# Swaps in a minibinder against RNA polymerase subunit sigma-70

Target, RNA polymerase subunit sigma-70 (possibly a single domain of it): MTLQELSEHYQLRAQLEKDEDILYNLRMAAIPSAHPLDGMPRAPGVSDKVGALAIAIVDMEERISYLKERIAQQEGKISAWISTIENDQTRQIFRMRFIGCLTWAEVAQVIGGRNTENGVKSVCYRYLGASPDGCGGE

Starting minibinder: SRVKRILRRMIRRKQRILQRLKNMIMRVIMNGKKMGERERQRALDRLLRAHFKEAMVLNRLERALAAL

All structures and effects on binding described here were computed, not measured, and reflect how a structure prediction model judged each interface.

Trial 1. R2M/R49E/F52I/K53E made the starting design far less likely to bind, by the model, and no reliable pose emerged. The binder's R49 had hydrogen-bonded to target N25, F52 had rested against target D21 and Y24, and K53 had formed a salt bridge with D21. Two new carboxylates near that aspartate were plausibly repelled, though no swap was tested alone.

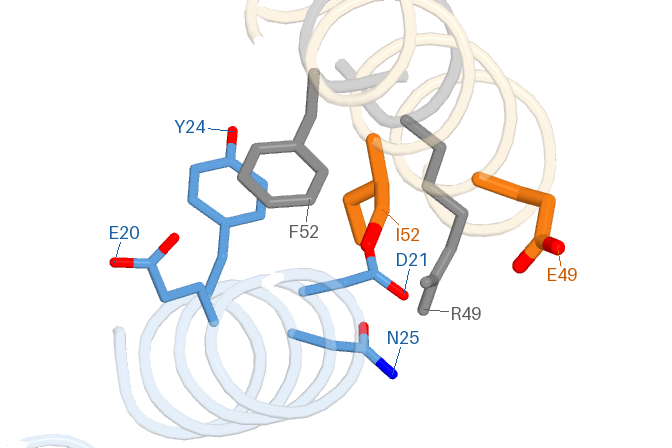
F52I and R49E near target D21, Y24 and N25, with old side chains gray, new ones orange and target residues blue. Each close-up shows one of several predicted models, with close polar atoms joined by dashes; only those that persist from model to model count as bonds in the text.

Trial 2. With R60L/R63P, predicted affinity decreased sharply and the binder could not be placed with confidence. Its R60 had paired with target E17 and E106, while R63 had hydrogen-bonded to the target backbone at I99 and G100. Neither replacement can make those bonds, and proline may also have distorted the binder's second helix.

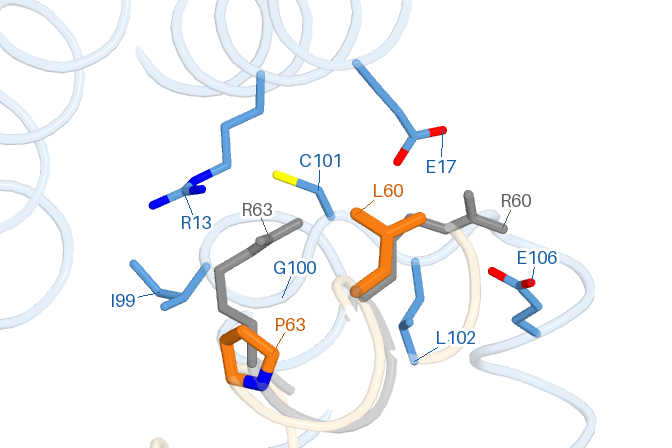
R60L and R63P, overlaid on the parent's pose, near target R13, E17, I99, G100 and E106.

Trial 3. V3I/F52R/M56R/L68Q came out about level in the prediction, so the parent stayed. Both new arginines formed salt bridges with target D21, I3 extended its reach to target V110 and I111, and Q68 kept the leucine's contacts with target Q92 and R95. The hydrogen bond from binder R49 to target N25 disappeared, so gains and losses may have cancelled.

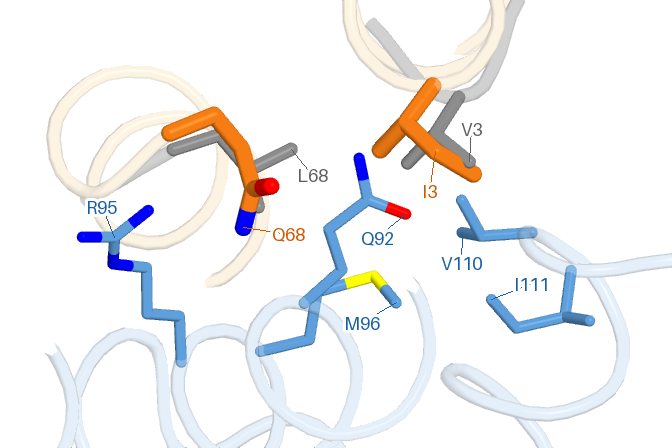
V3I and L68Q beside target Q92, R95, M96, V110 and I111.

Trial 4. L7F/K53Q/M56K/L68M fell far behind in the prediction, with no dependable pose. K53Q removed the charge that had paired with target D21, and L7F added bulk where leucine had only grazed target V110. Either could have hurt, but their effects could not be separated from those of the other two swaps.

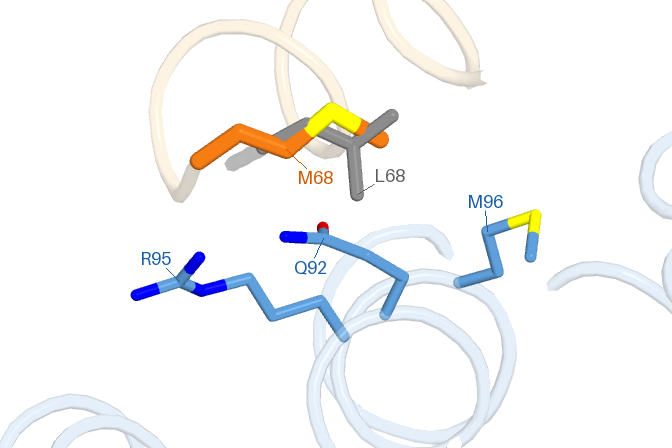
L68M next to target Q92, R95 and M96.

Trial 5. R63D alone caused a large decrease in predicted affinity. The binder's arginine had sat close to the like charge of target R13, and aspartate did form a salt bridge there. However, the hydrogen bonds to the target backbone at I99 and G100 vanished, the pose shifted, and binder R60 lost target E106. The arginine's reach and hydrogen bonding apparently outweighed the repulsion.

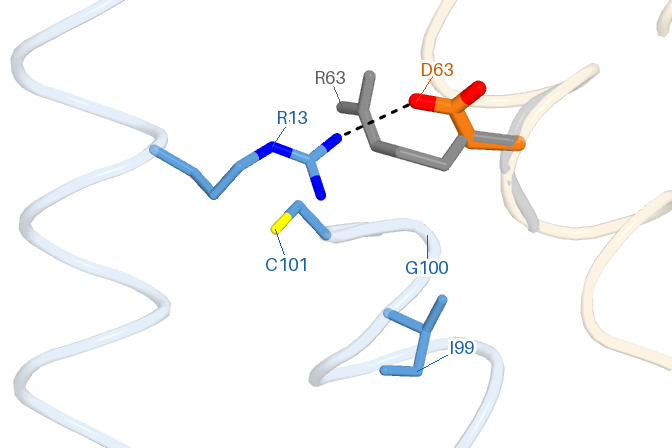
R63D among target R13, I99, G100 and C101.

Trial 6. V3N increased predicted affinity and became the parent. Valine had leaned on target Q92 and M96, whereas asparagine hydrogen-bonded to Q92 and touched target V110. Binder R2 also gained a hydrogen bond to the V110 backbone, and binder L68 reached M96. A small amide seems to have suited this partly polar spot, perhaps seating the first helix better.

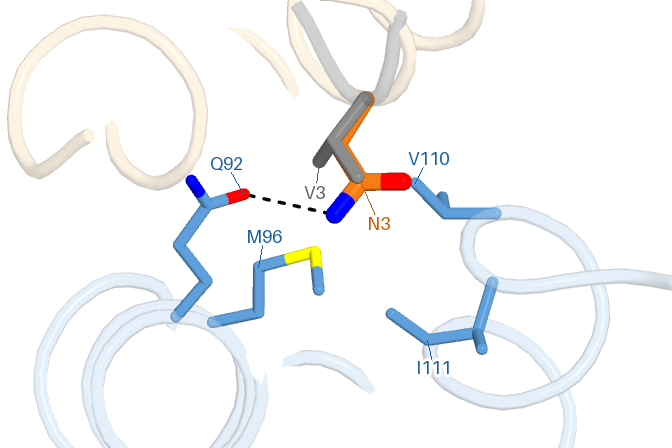
V3N with target Q92, M96, V110 and I111.

Trial 7. F52H/M56K came out ahead in the prediction, and both swaps joined V3N in the parent. H52 kept a ring against target Y24 and added a hydrogen bond to target D21, which phenylalanine could only lie against. K56 gave up methionine's contact with target E17 for a salt bridge to D21. Both offered that carboxylate a polar partner, a plausible source of their joint gain.

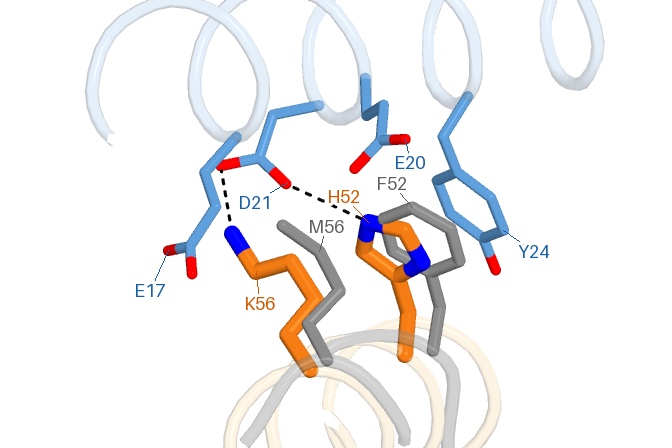
F52H and M56K facing target E17, E20, D21 and Y24.

Trial 8. N3M/L7V/R63I/A64N was much less likely to bind, by the model, which found no convincing pose. The swaps removed the hydrogen bonds from binder N3 to target Q92 and from binder R63 to the target backbone. They also put a larger, polar group where A64 had fitted against target M96 and L102, leaving several possible causes.

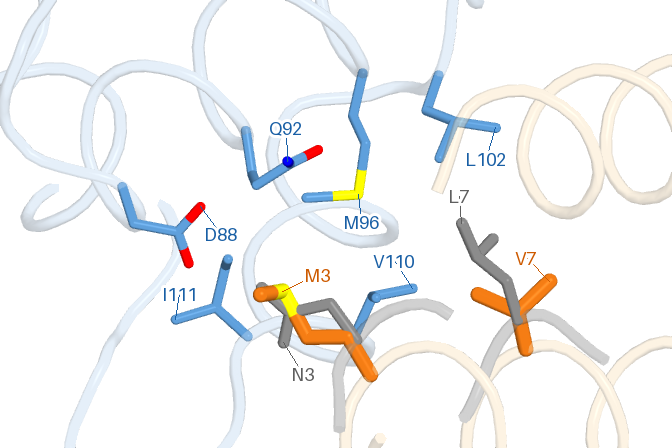
N3M and L7V near target Q92, M96, V110 and I111.

Trial 9. Predicted affinity decreased with L7A/A64S. Alanine scarcely reached target V110, which leucine had covered, and binder R2 and N3 lost their contacts with V110 too. S64 still sat against target M96 and L102. The contacts suggested a loosened first helix, although serine's polarity may have cost something as well.

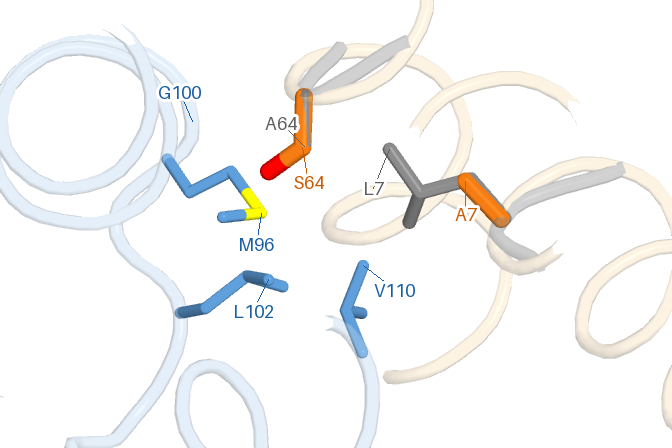
L7A and A64S with target M96, L102 and V110.

Trial 10. The single swap A64K put the design far behind in the prediction. Alanine had tucked its methyl against target M96 and L102, but lysine made no consistent target contact and the binder took a different pose. That hydrophobic spot probably had no room for a long, charged side chain.

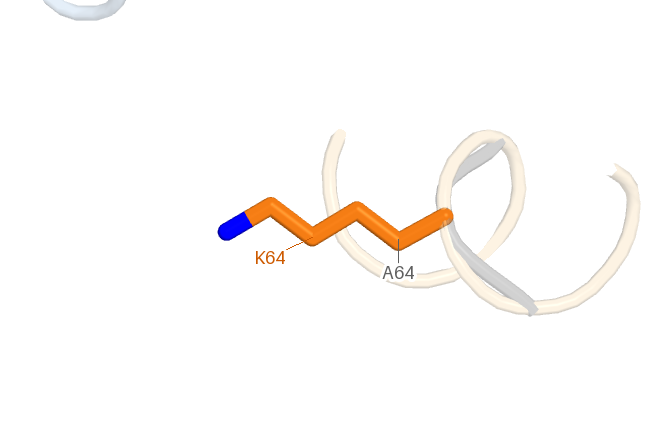
A64K with the two binders superimposed and no target residue close enough to draw.

Trial 11. R60Q/L61E lowered predicted affinity steeply. Q60 made just a hydrogen bond to target E17, where arginine had formed salt bridges with both E17 and E106. E61, like the leucine before it, only brushed target L102, but it brought a negative charge toward an already acidic surface. Binder M10, R63 and A64 each lost a contact too, suggesting a wider loosening.

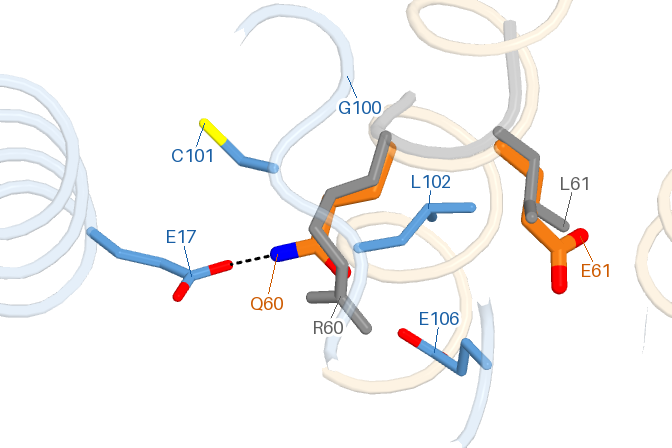
R60Q and L61E near target E17, L102 and E106.

Trial 12. By the model, R2V/L7Y was far less likely to bind, and its pose was uncertain. Binder R2 had donated hydrogen bonds to the target backbone at V110 and I111, which a valine side chain cannot do. Tyrosine may also have been too large for leucine's place against V110.

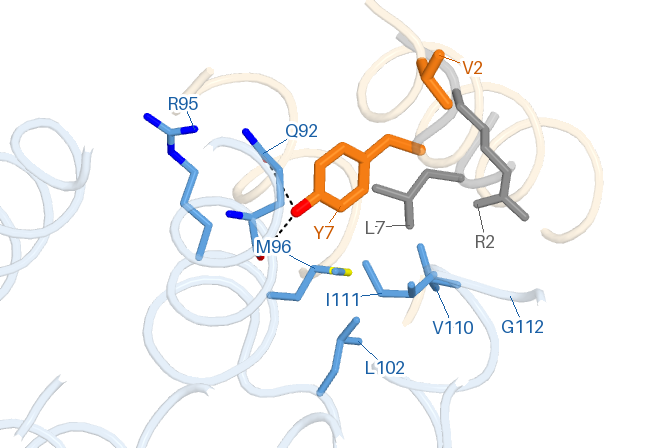
R2V and L7Y beside target V110, I111 and G112.

Trial 13. M10Y/K56F/R63Q/A67F brought a large drop in predicted affinity. Y10 kept target V110 but lost Q109, and F56 traded the salt bridge with target D21 for contact with E17 and E20. F67 spread onto target E75 and S79. Q63 hydrogen-bonded to target R13 and E75 but no longer to the I99 and G100 backbone, and binder R60 lost target E106. Those last losses echoed R63D, making position 63 a reasonable suspect.

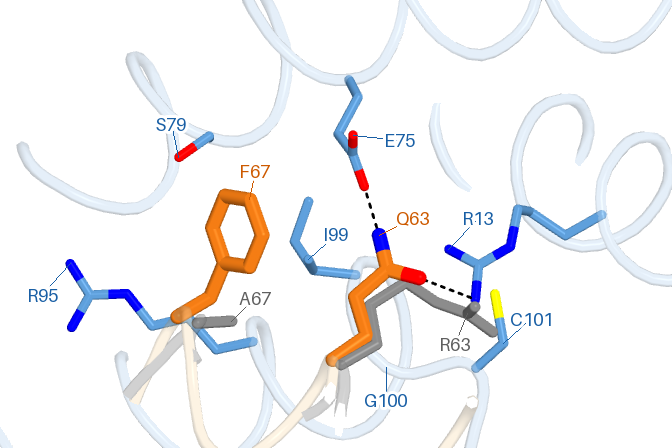
R63Q and A67F among target R13, E75, S79, R95 and I99.

Trial 14. R2F/L68D finished far behind the parent in the prediction, without a trustworthy pose. R2F again removed the hydrogen bonds to the target backbone at V110 and I111. Binder L68 had lain across target Q92, R95 and M96, and a short carboxylate would probably cover them poorly, even with the positive charge of R95 nearby.

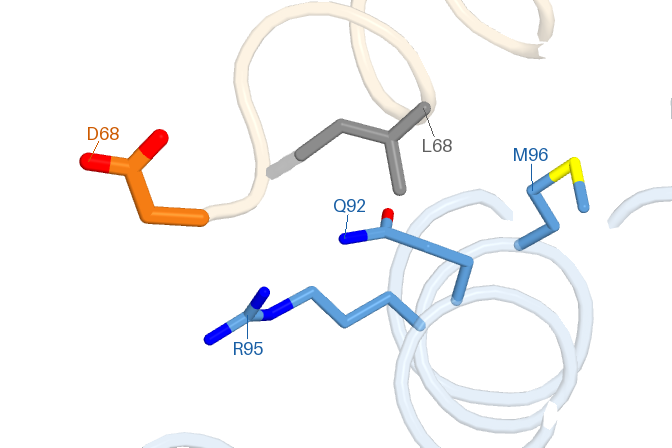
L68D next to target Q92, R95 and M96.

Trial 15. Predicted affinity decreased greatly with M10F/K56L/A64E/L68Y. The binder moved to another pose, in which F10, E64 and Y68 had no lasting target contacts and L56 touched target E17 in place of D21. The rearrangement resembled the response to A64K, so a long, charged residue at position 64 may have been enough to cause it.

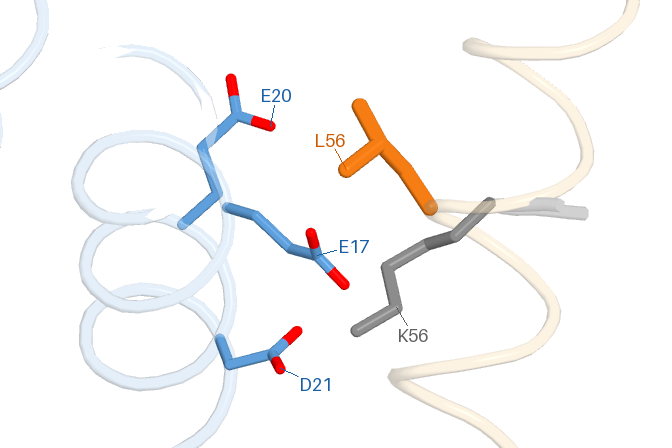
K56L facing target E17, E20 and D21.

Trial 16. L48E/L68R left the design much less likely to bind, by the model, and no pose was well supported. Binder L48 had bonded to target Y24 through the backbone, which glutamate could in principle still do. However, E48 added negative charge near the target's acidic helix, and R68 put positive charge beside target R95, so either might have been repelled.

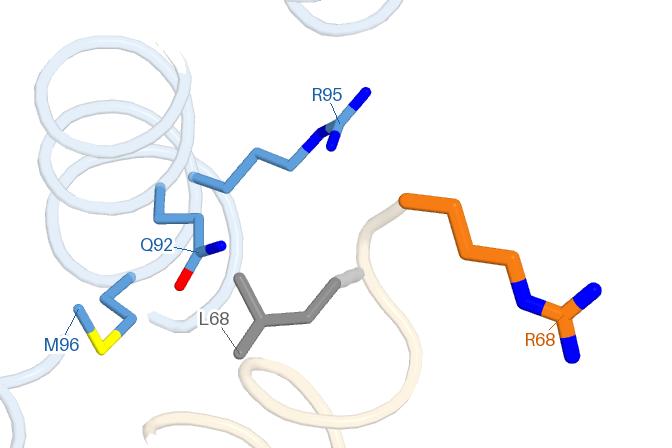
L68R near target Q92, R95 and M96.

Trial 17. L48R left predicted affinity essentially unchanged, and the parent was retained. The backbone hydrogen bond to target Y24 persisted and arginine added no contact, consistent with a side chain that contributed little to the interface.

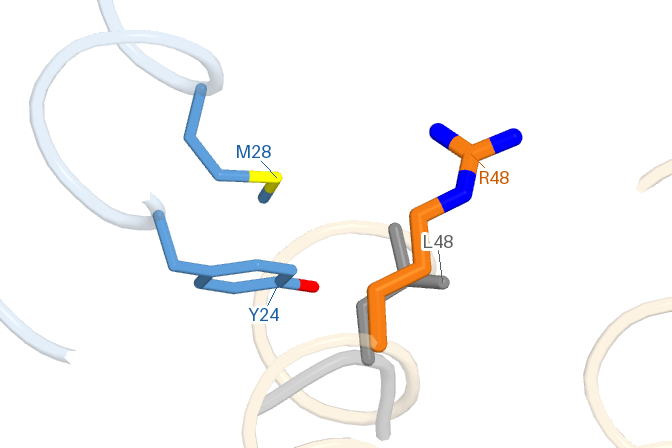
L48R beside target Y24 and M28.

Trial 18. With M10W/L48R/R49Y/K56F, predicted affinity increased, and all four swaps were kept. W10 added target E106 to methionine's contacts with Q109 and V110. Y49 exchanged the hydrogen bond to target N25 for one to D21 and lay against D21 and Y24. F56 covered target E17, E20 and D21, while binder K53 took over the salt bridge to D21. Broader aromatic packing probably outweighed the lost bonds from binder R60 to target E106 and from R63 to target G100. L48R had been neutral alone, but the other swaps could not be credited individually.

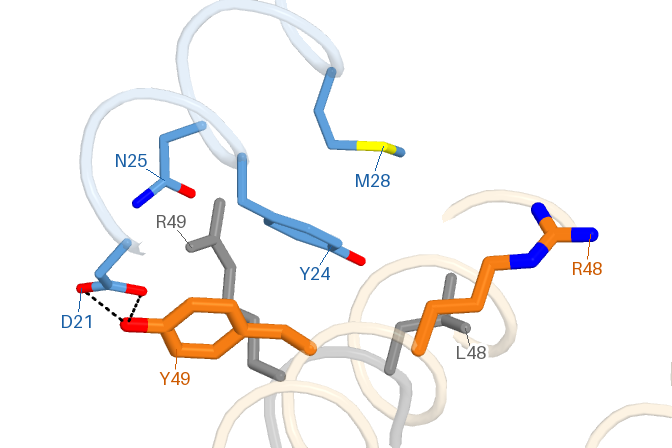
R49Y and L48R with target D21, Y24, N25 and M28.

The design from trial 18 was the best overall. It carried V3N/M10W/L48R/R49Y/F52H/M56F, had a confidently modelled interface, and came out far ahead of the start in the prediction.

Final sequence: SRNKRILRRWIRRKQRILQRLKNMIMRVIMNGKKMGERERQRALDRLRYAHHKEAFVLNRLERALAAL

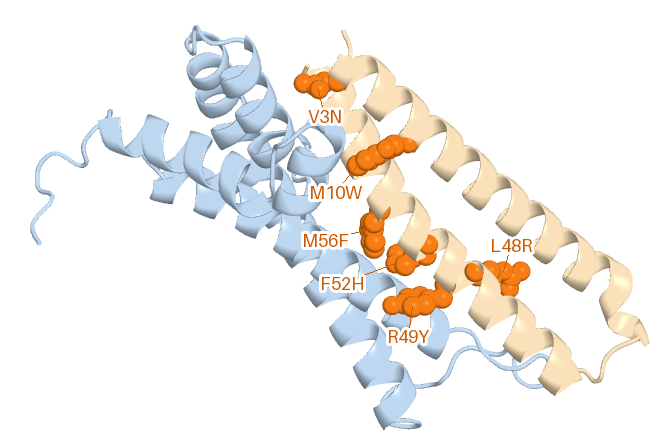
The whole final complex, with the target pale blue, the binder pale orange and side chains that differ from the start as orange spheres.

On the binder's first helix, the predictions favored side chains that gathered around target V110: R2 bonding to the backbone, I6 and L7 supplying aliphatic contact, and W10 extending to target E106 and Q109. Position 3 did best with a small amide, which in the final design hydrogen-bonded to target Q89 and Q92.

Along the target's acidic E17, E20 and D21 and neighboring Y24, the predictions favored rings combined with hydrogen-bond donors and positive charge, supplied by binder Y49, H52, K53, F56 and R60. Lysine and phenylalanine at position 56 each appeared in both gains and losses, so their value could not be judged apart from the accompanying swaps. Toward the binder's end, the favored arrangement was R63 reaching the target's I99 backbone, a small A64 against target M96 and L102, A67 against target R95 and I99, and L68 against target Q92 and R95.

The clearest things to avoid, by the model, were aspartate at binder position 63 and lysine at 64, each very costly alone. Replacing binder R2, L7 or R60, or adding carboxylates near the target's acidic surface, also accompanied predicted losses, though always alongside other swaps.